# Mutating a nanobody against an Oceanospirillum WGR domain-containing protein

Target, a WGR domain-containing protein from Oceanospirillum (possibly one domain of it): MIVRWQNEHDYCLVHIHQDMFGDWLLTKAWGQIGTQFGGLTHSLMESYDEAVTLMESIGTVQESRGMKRILQLDDQEKAADLFSDLIKSGEIQPS

Starting nanobody, numbered sequentially rather than by an antibody scheme: EVQLLESGGGEVQPGGSLRLSCAASGFIFRHTILSWYRQAPGKQREWVSTIVTEYLIFYAESVKGRFTISRDNAKNTLYLQMSSLRAEDTAVYYCAKHGGEIGFNFNSNVDYWGQGTLVTVKP

Backbone model:
Amino acid sequence: MIVRWQNEHDYCLVHIHQDMFGDWLLTKAWGQIGTQFGGLTHSLMESYDEAVTLMESIGTVQESRGMKRILQLDDQEKAADLFSDLIKSGEIQPS
Amino acid sequence: EVQLLESGGGEVQPGGSLRLSCAASGFIFRHTILSWYRQAPGKQREWVSTIVTEYLIFYAESVKGRFTISRDNAKNTLYLQMSSLRAEDTAVYYCAKHGGEIGFNFNSNVDYWGQGTLVTVKP
């Protein structure tokens, strides 16, 4: 699962995935669109349901700040590739 | 206790290749954000590459297309495959373990450093 919130200036991106050992992981990336400002957290979750609950809590905070959910993709195979592409394409790799 | 032990440094000719290894212990390797840094003589330590997952990897602009970060989670070993080496790549290379959060400047939140391994690219 991948979800993105943004407004004109800022983004927040969450990826929920399971590794080859069966561990659930939540990766959150945030920053200013088109800059190097921002950060990333990478957290082990006890379950998929715990990861979804945290993602929804993050979303509530983002939406209260005027950000809009502009993307959600639940397909696990496509979400990992898209998450990497979105982070690398313009938010975190200015030269 | 966290341990990071770099190896694989040495002398190479310009255009050559070298693979660095970092043997790690004392933490859950597969869940940990890991990086390579380097420090050339008389310069500040600079970020080279970071791996968050096998699908989420970052490179400094100066090494893109020439260096590849990877890891073997079964062996708890981080790698840096270097190719097309240049004189400016001469440095001591350090393996680093991050905490749970990193900034996209990659210059913060290092929990532990390795001892370093020297790479010398001959003129």
């Amino acid at each position: 699962m991948i979800v993105r919130w943004q407004n004109e200036h800022d983004y927040c991106l969450v990826h929920i995935h399971q590794d080859m050992f069966g561990d659930w992981l939540l990766t959150k990336a945030w920053g200013q669109i088109g800059t190097q400002f921002g950060g990333l957290t990478h957290s082990l979750m006890e379950s998929y349901d715990e990861a979804v609950t945290l993602m929804e809590s993050i979303g509530t905070v983002q939406e209260s700040r005027g950000m809009k959910r502009i993307l959600q993709l639940d397909d696990q195979e496509k979400a990992a590739d898209l998450f990497s592409d979105l982070i690398k394409s313009g938010e975190i790799q200015p030269s | 206790e966290v341990q990071l032990l770099e190896s694989g440094g040495g002398e190479v000719q310009p255009g050559g290749s070298l693979r660095l290894s970092c043997a790690a212990s004392g933490f859950i390797f597969r869940h940990t954000i890991l990086s390579w840094y380097r420090q050339a003589p008389g310069k500040q330590r600079e970020w080279v590459s970071t791996i968050v997952t096998e699908y989420l990897i970052f490179y400094a602009e100066s090494v893109k297309g020439r260096f590849t970060i990877s890891r073997d989670n079964a062996k708890n070993t981080l790698y840096l495959q270097m190719s097309s080496l240049r004189a400016e790549d001469t440095a001591v290379y350090y393996c680093a373990k991050h905490g749970g959060e990193i900034g996209f400047n990659f210059n913060s939140n290092v929990d532990y450093w390795g001892q370093g391994t020297l790479v010398t690219v001959k003129p």

All structures and binding outcomes here are computer predictions from a model of the interface, not measurements.

## Round 1

Q: In the binder's CDR3 loop, Glu101 rests against target Trp30 and Thr41. Binder Phe104 covers target Gly38, Gly39, Leu40 and Ile92, with a backbone hydrogen bond to Gly38. What happens with methionine in place of Glu101 and tyrosine in place of Phe104?

A: The variant ranks far worse than the starting design, which remains the parent sequence. No reliable binding arrangement emerges, and the effects of the two mutations cannot be separated.

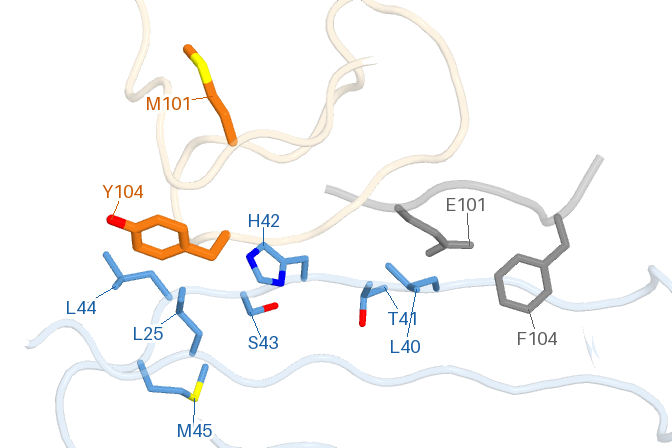
Tyrosine in place of Phe104 and methionine in place of Glu101, overlaid on the parent's pose near target Leu40, Thr41 and His42, with old side chains gray, new ones orange and target residues blue. Dashes in these pictures mark polar contacts in a single prediction; the discussion ignores those that don't recur across predictions.

## Round 2

Q: Binder Phe104 lies over target Gly38 and Gly39. What does serine in place of Phe104 do alone?

A: Predicted binding is greatly reduced, and the model cannot place the binder with confidence. Glycines leave the target's backbone exposed, and a flat ring probably covers that surface as small, polar serine cannot.

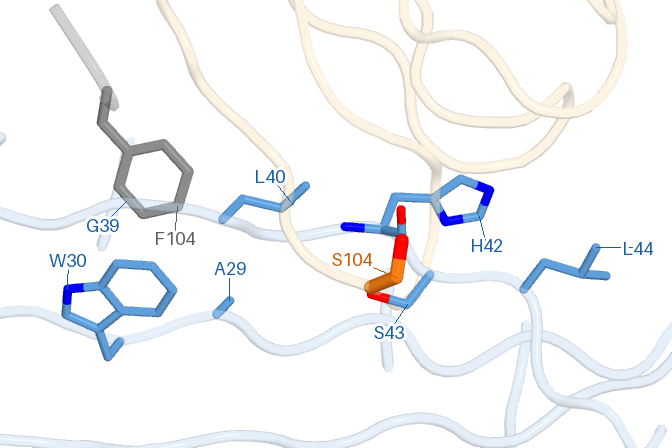
Serine in place of Phe104, overlaid on the parent's pose near target Gly39 and Leu40.

## Round 3

Q: Tyr55, in the binder's CDR2, has a backbone hydrogen bond with target Ser84. How does phenylalanine in place of Tyr55 fare?

A: It is predicted to be harmless, ranking about the same, and is not carried forward. Phe55 keeps the bond and lies against target His15, His17 and Ala80, so the hydroxyl appears dispensable in this parent sequence.

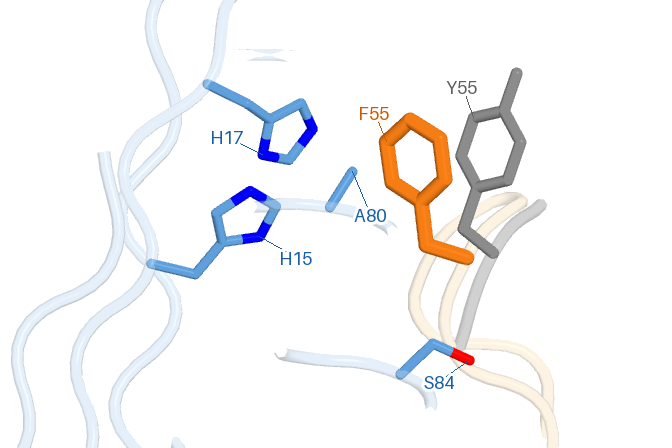
Phenylalanine in place of Tyr55, with target His15, His17, Ala80 and Ser84.

## Round 4

Q: Besides the glycines, binder Phe104 touches target Leu40 and Ile92. What about asparagine in place of Phe104?

A: The design ranks far lower, with no dependable model of the complex. Although larger than serine, asparagine is also polar and probably suits these hydrophobic neighbors poorly.

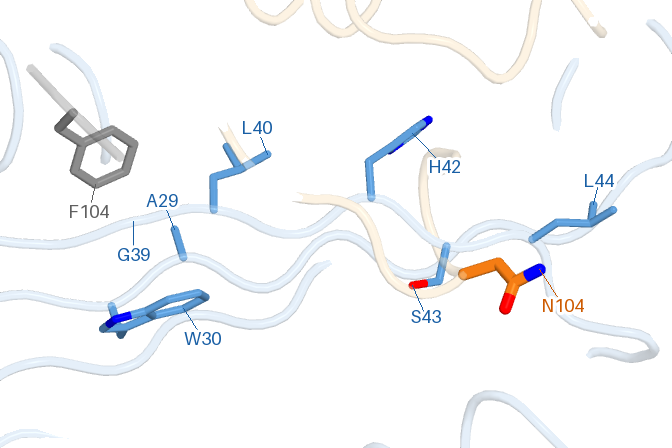
Asparagine in place of Phe104, overlaid on the parent's pose near target Gly39 and Leu40.

## Round 5

Q: Binder Leu56, in CDR2, contacts Phe83 and Ile87 on a target helix, while binder Glu101 meets target Trp30 and Thr41. What follows from isoleucine in place of Leu56 and leucine in place of Glu101?

A: The pair ranks better and becomes the parent sequence. Both positions keep their partners, and Ile56 also reaches target Thr27. Binder Tyr55 trades its bond with target Ser84 for one with His15, and binder Phe58 gains target Leu40 and Pro94. Closer hydrophobic packing may explain the gain, though this round credits neither mutation alone.

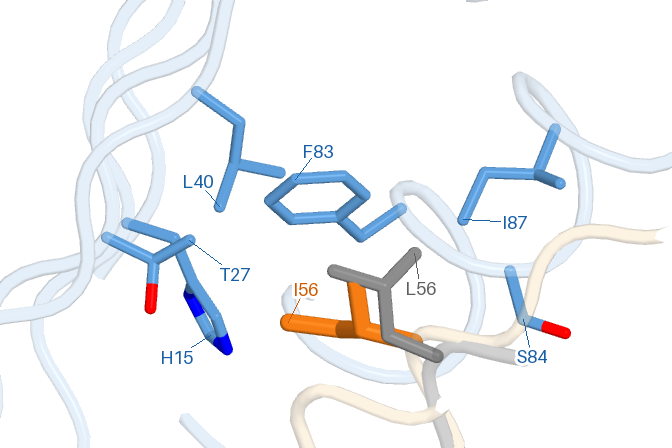
Isoleucine in place of Leu56, with target Thr27, Phe83 and Ile87.

## Round 6

Q: The backbone of binder Ile102, in CDR3, hydrogen-bonds to that of target Leu40. What is the effect of valine in place of Ile102?

A: Predicted binding is improved, and Val102 joins the parent sequence. The backbone bond persists. Binder Phe58 moves its contact from target Pro94 to Gln93, while binder Phe104 gains contact with target Ile92 and a backbone hydrogen bond to Gln93. Valine retains the beta branching that favors strands, and its smaller size may let neighbors settle.

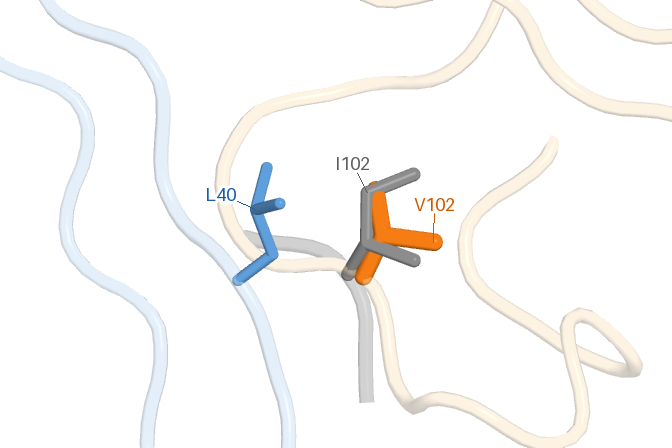
Valine in place of Ile102, with target Leu40.

## Round 7

Q: Binder Tyr55 now hydrogen-bonds to target His15 and His17 and leans on His15 and Ala80. Binder Gly103, in CDR3, only grazes target Gly38 and Gly39. How do methionine in place of Tyr55 and lysine in place of Gly103 fare?

A: Together they rank far worse. Met55 retains only target Ala80, Lys103 adds no real contact, and binder Phe104 loses its hold on target Gln93. Either the missing ring or a less flexible CDR3 could be responsible.

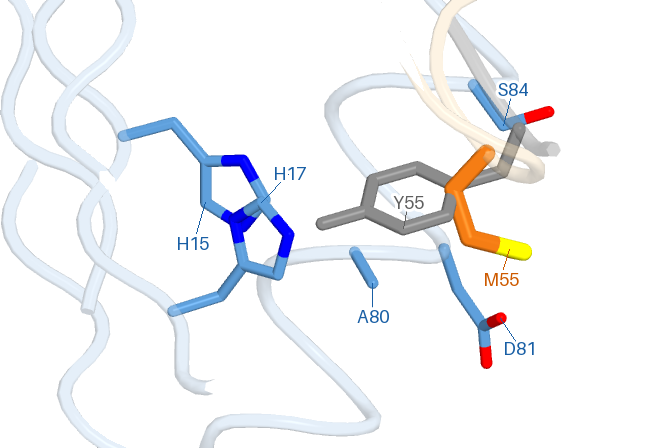
Methionine in place of Tyr55, with target His15, His17 and Ala80.

## Round 8

Q: Binder Leu101 sits against target Trp30 and Thr41. What happens with the original glutamate in place of Leu101?

A: The variant is predicted to bind much more weakly. Glu101 touches the same residues, but binder Tyr55 loses its bonds to the target histidines and binder Ile56 loses target Ile87, although binder Thr53 gains target His17. This reversal isolates leucine's value, probably because a nonpolar side chain suits the tryptophan better than a charge does.

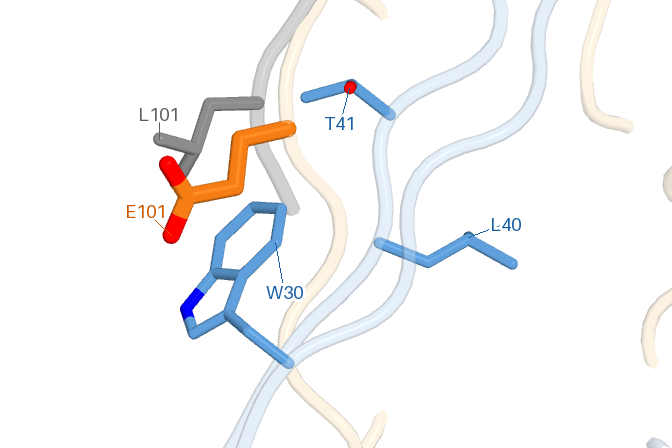
Glutamate in place of Leu101, with target Trp30, Leu40 and Thr41.

## Round 9

Q: Arg30, in the binder's CDR1, forms salt bridges with target Asp19 and Asp23 and touches Phe21. Binder Phe104 spans target Gly38 to Leu40, Ile92 and Gln93. What comes of phenylalanine in place of Arg30 and isoleucine in place of Phe104?

A: The combination ranks far lower and yields no trustworthy pose. It removes both a charge partner for the aspartates and the ring over the glycines, and either loss might suffice.

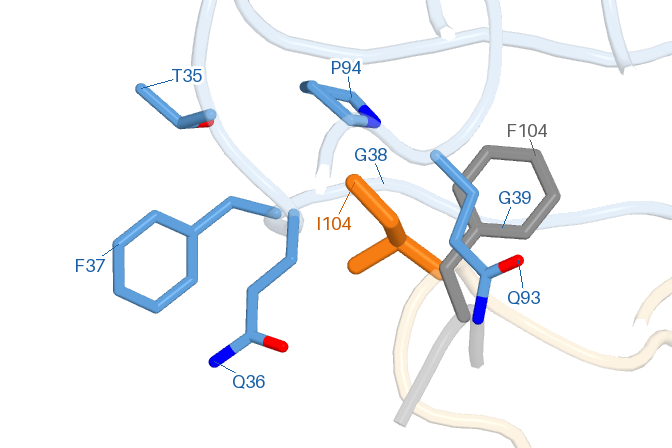
Isoleucine in place of Phe104, overlaid on the parent's pose near target Gly38, Gly39 and Gln93.

## Round 10

Q: Binder Phe58, in CDR2, nestles against target Leu40, Ile87 and Gln93. How does histidine in place of Phe58 compare?

A: It is predicted to be very harmful. The binder adopts a different pose, with His58 touching target Phe21 and hydrogen-bonding to Asp23. A smaller, polar ring seems a poor match for the original, largely hydrophobic patch.

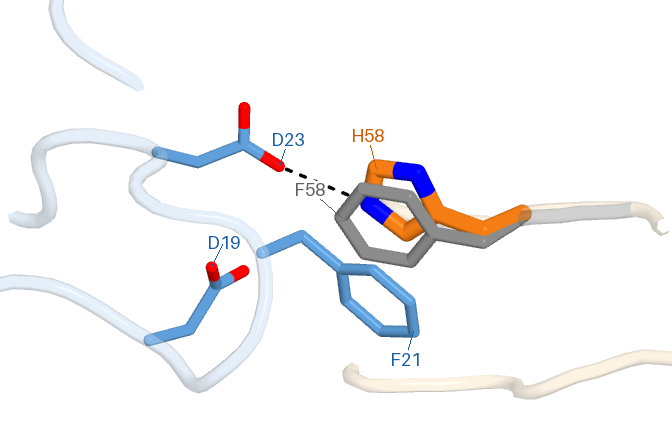
Histidine in place of Phe58, with the parent overlaid on the variant's pose near target Asp19, Phe21 and Asp23.

## Round 11

Q: Binder Ile57, in CDR2, just brushes target Ile87, while binder Phe104 has backbone bonds to target Gly38 and Gln93. What about proline in place of Ile57 and leucine in place of Phe104?

A: Predicted binding is sharply reduced, and the binder's placement is uncertain. Proline may distort CDR2, or leucine may fail to replace a flat ring, but the pair leaves the cause open.

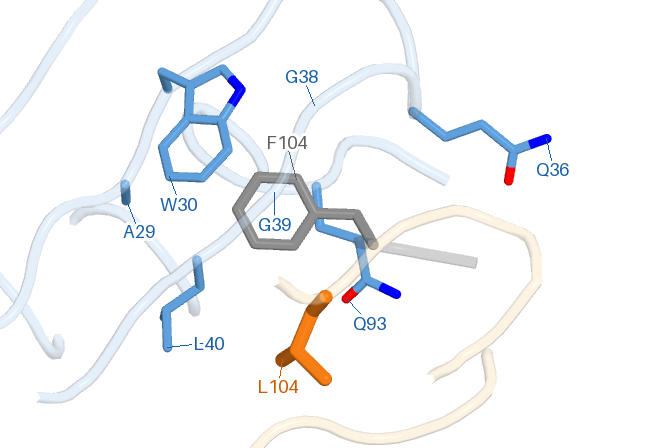
Leucine in place of Phe104, overlaid on the parent's pose near target Gly38, Leu40 and Gln93.

## Round 12

Q: Binder Tyr55 hydrogen-bonds to target His15 and His17 and contacts Ala80. What does tryptophan in place of Tyr55 do?

A: It ranks far worse. Trp55 touches target His17 and Ala80 without the hydrogen bonds. Binder Phe58 and Phe104 lose interactions with target Gln93, while binder Phe58 and Phe106 pick up target Pro94. Since phenylalanine is tolerated in an earlier parent, bulk may matter more than the missing hydroxyl.

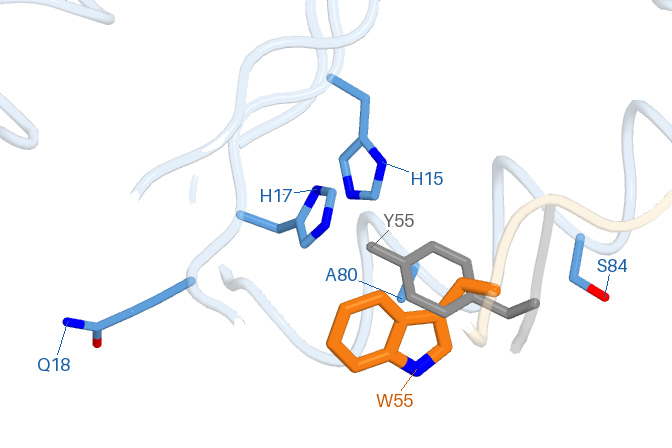
Tryptophan in place of Tyr55, with target His15, His17 and Ala80.

## Round 13

Q: Binder Val102 pairs with target Leu40, backbone to backbone. How does leucine in place of Val102 fare?

A: The design ranks far lower, and no convincing complex forms in the model. Valine and isoleucine both support the pairing, so their beta branching, which leucine lacks, may help hold this stretch extended.

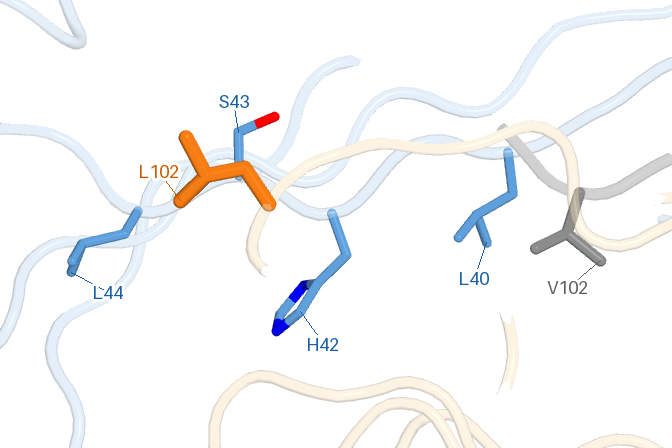
Leucine in place of Val102, overlaid on the parent's pose near target Leu40 and His42.

## Round 14

Q: Binder Phe106, in CDR3, makes only glancing contact with target Gln93. What happens with tyrosine in place of Phe106?

A: The variant ranks worse. Tyr106 skims target Ser95, and binder Trp47, Phe58 and Phe104 gain contact with target Pro94. Phe104 loses its backbone bond to target Gln93, which may outweigh the added packing.

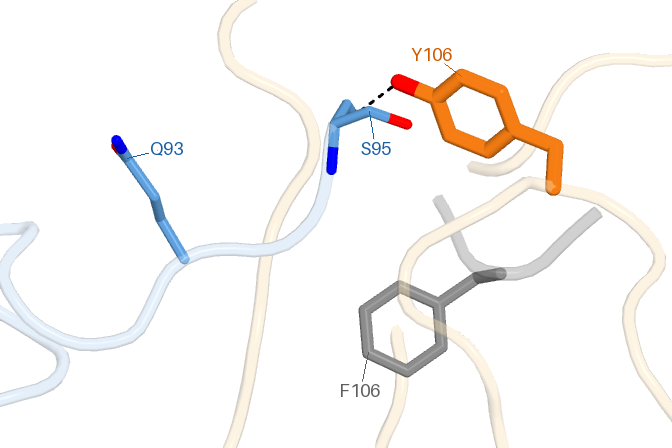
Tyrosine in place of Phe106, with target Gln93 and Ser95.

## Round 15

Q: Binder Gly100, in CDR3, scarcely reaches target Leu40 and Thr41. What is the effect of leucine in place of Gly100?

A: The mutation is predicted to be helpful and enters the parent sequence. Leu100 forms a hydrogen bond with target His42, backbone to backbone, extending the pairing along that strand. Leucine is less flexible than glycine and probably steadies the shape this requires.

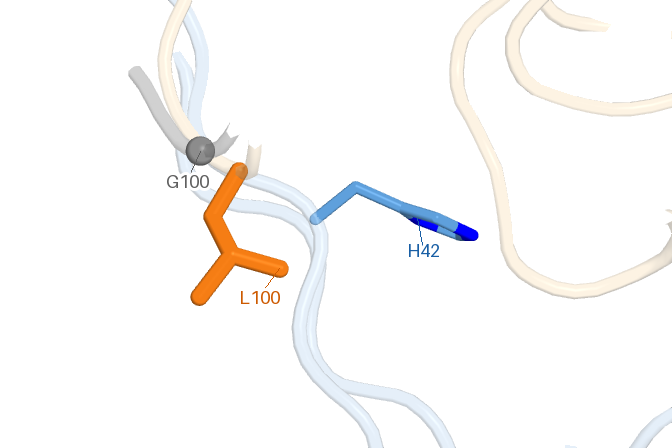
Leucine in place of Gly100, with target His42.

## Round 16

Q: Binder Arg30 forms salt bridges with target Asp19 and Asp23 beside Phe21. How does lysine in place of Arg30 compare?

A: The variant is predicted to bind far more weakly. Lys30 keeps target Asp23 and Phe21 but loses Asp19. The pose shifts, binder His31 loses target Asp19 and Leu25, and binder Phe58 loses target Gln93. Arginine's broad guanidinium group apparently spans the aspartates as lysine's amine cannot.

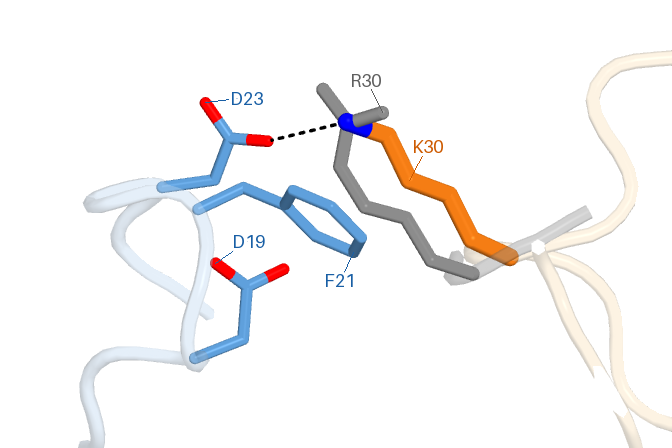
Lysine in place of Arg30, with target Asp19, Phe21 and Asp23.

## Round 17

Q: Binder Ile56 fits against target Thr27, Phe83 and Ile87. What follows from the original leucine in place of Ile56?

A: It ranks far worse. Leu56 no longer reaches Thr27, and hydrogen bonds disappear from binder Glu61, Leu100 and Phe104 to target Ser95, His42 and Gln93, respectively. Isoleucine thus matters in its own right, perhaps by seating CDR2 so that distant contacts line up.

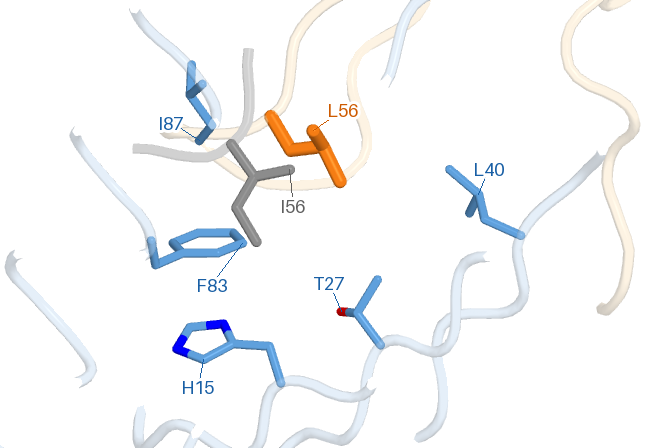
Leucine in place of Ile56, with target Thr27, Phe83 and Ile87.

## Round 18

Q: Binder Phe58 now lies among target Leu40, Ile87, Ile92 and Gln93. What does tyrosine in place of Phe58 do?

A: Predicted binding is greatly reduced, with no reliable pose to inspect. The added hydroxyl may be crowded, or buried without a partner, in this mostly nonpolar site.

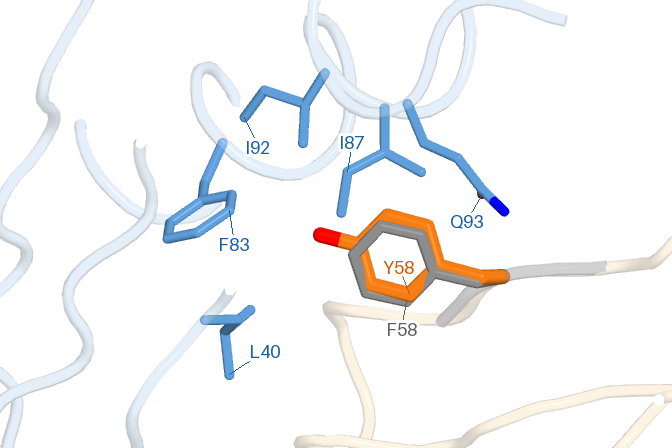
Tyrosine in place of Phe58, overlaid on the parent's pose near target Leu40, Ile87 and Ile92.

## Round 19

Q: Binder Arg30 engages target Asp19, Phe21 and Asp23, and binder Phe58 meets target Leu40, Ile87, Ile92 and Gln93. What about methionine in place of Arg30 and asparagine in place of Phe58?

A: The pair ranks far lower, and the model finds no confident placement. Losing the charge and losing the hydrophobic ring are both plausible causes, given the single mutations at these positions.

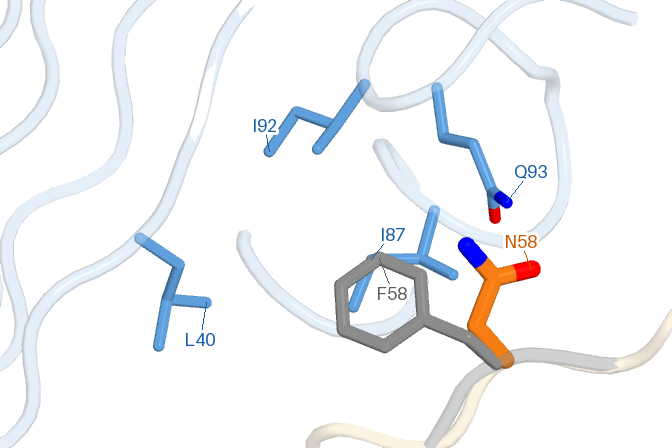
Asparagine in place of Phe58, overlaid on the parent's pose near target Leu40, Ile87 and Ile92.

## What this target wants from a binder

The best design comes from round 15 and carries Ile56, Leu100, Leu101 and Val102. It ranks far better than the start, with a confidently predicted interface.

Final sequence: EVQLLESGGGEVQPGGSLRLSCAASGFIFRHTILSWYRQAPGKQREWVSTIVTEYIIFYAESVKGRFTISRDNAKNTLYLQMSSLRAEDTAVYYCAKHGLLVGFNFNSNVDYWGQGTLVTVKP

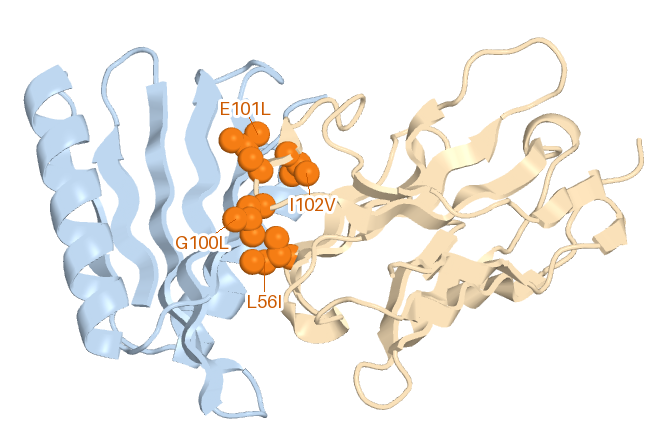
The final complex, with the target pale blue, the binder pale orange and side chains that differ from the start as orange spheres.

In CDR1, the predictions favor arginine at position 30, bridging target Asp19 and Asp23 alongside binder His31. Positive charge alone appears insufficient.

In CDR2, they favor closely fitted hydrophobic side chains: Ile56 against target Thr27, Phe83 and Ile87, and Phe58 against target Leu40, Ile87 and Ile92. Position 55 suits tyrosine beside target His15 and His17, with phenylalanine tolerated in the starting design.

In CDR3, they favor backbone pairing with target Gly38, Leu40 and His42. This goes with leucine over glycine at 100, leucine over glutamate at 101 beside target Trp30, small beta-branched valine at 102, and phenylalanine at 104 across the target's glycines.

The predictions argue against polar replacements for binder Phe58 or Phe104, tryptophan at 55 and tyrosine at 106. Even conservative mutations, such as lysine at 30 or leucine at 56 or 102, are predicted to be very harmful, suggesting that this target is as sensitive to side-chain shape as to chemistry.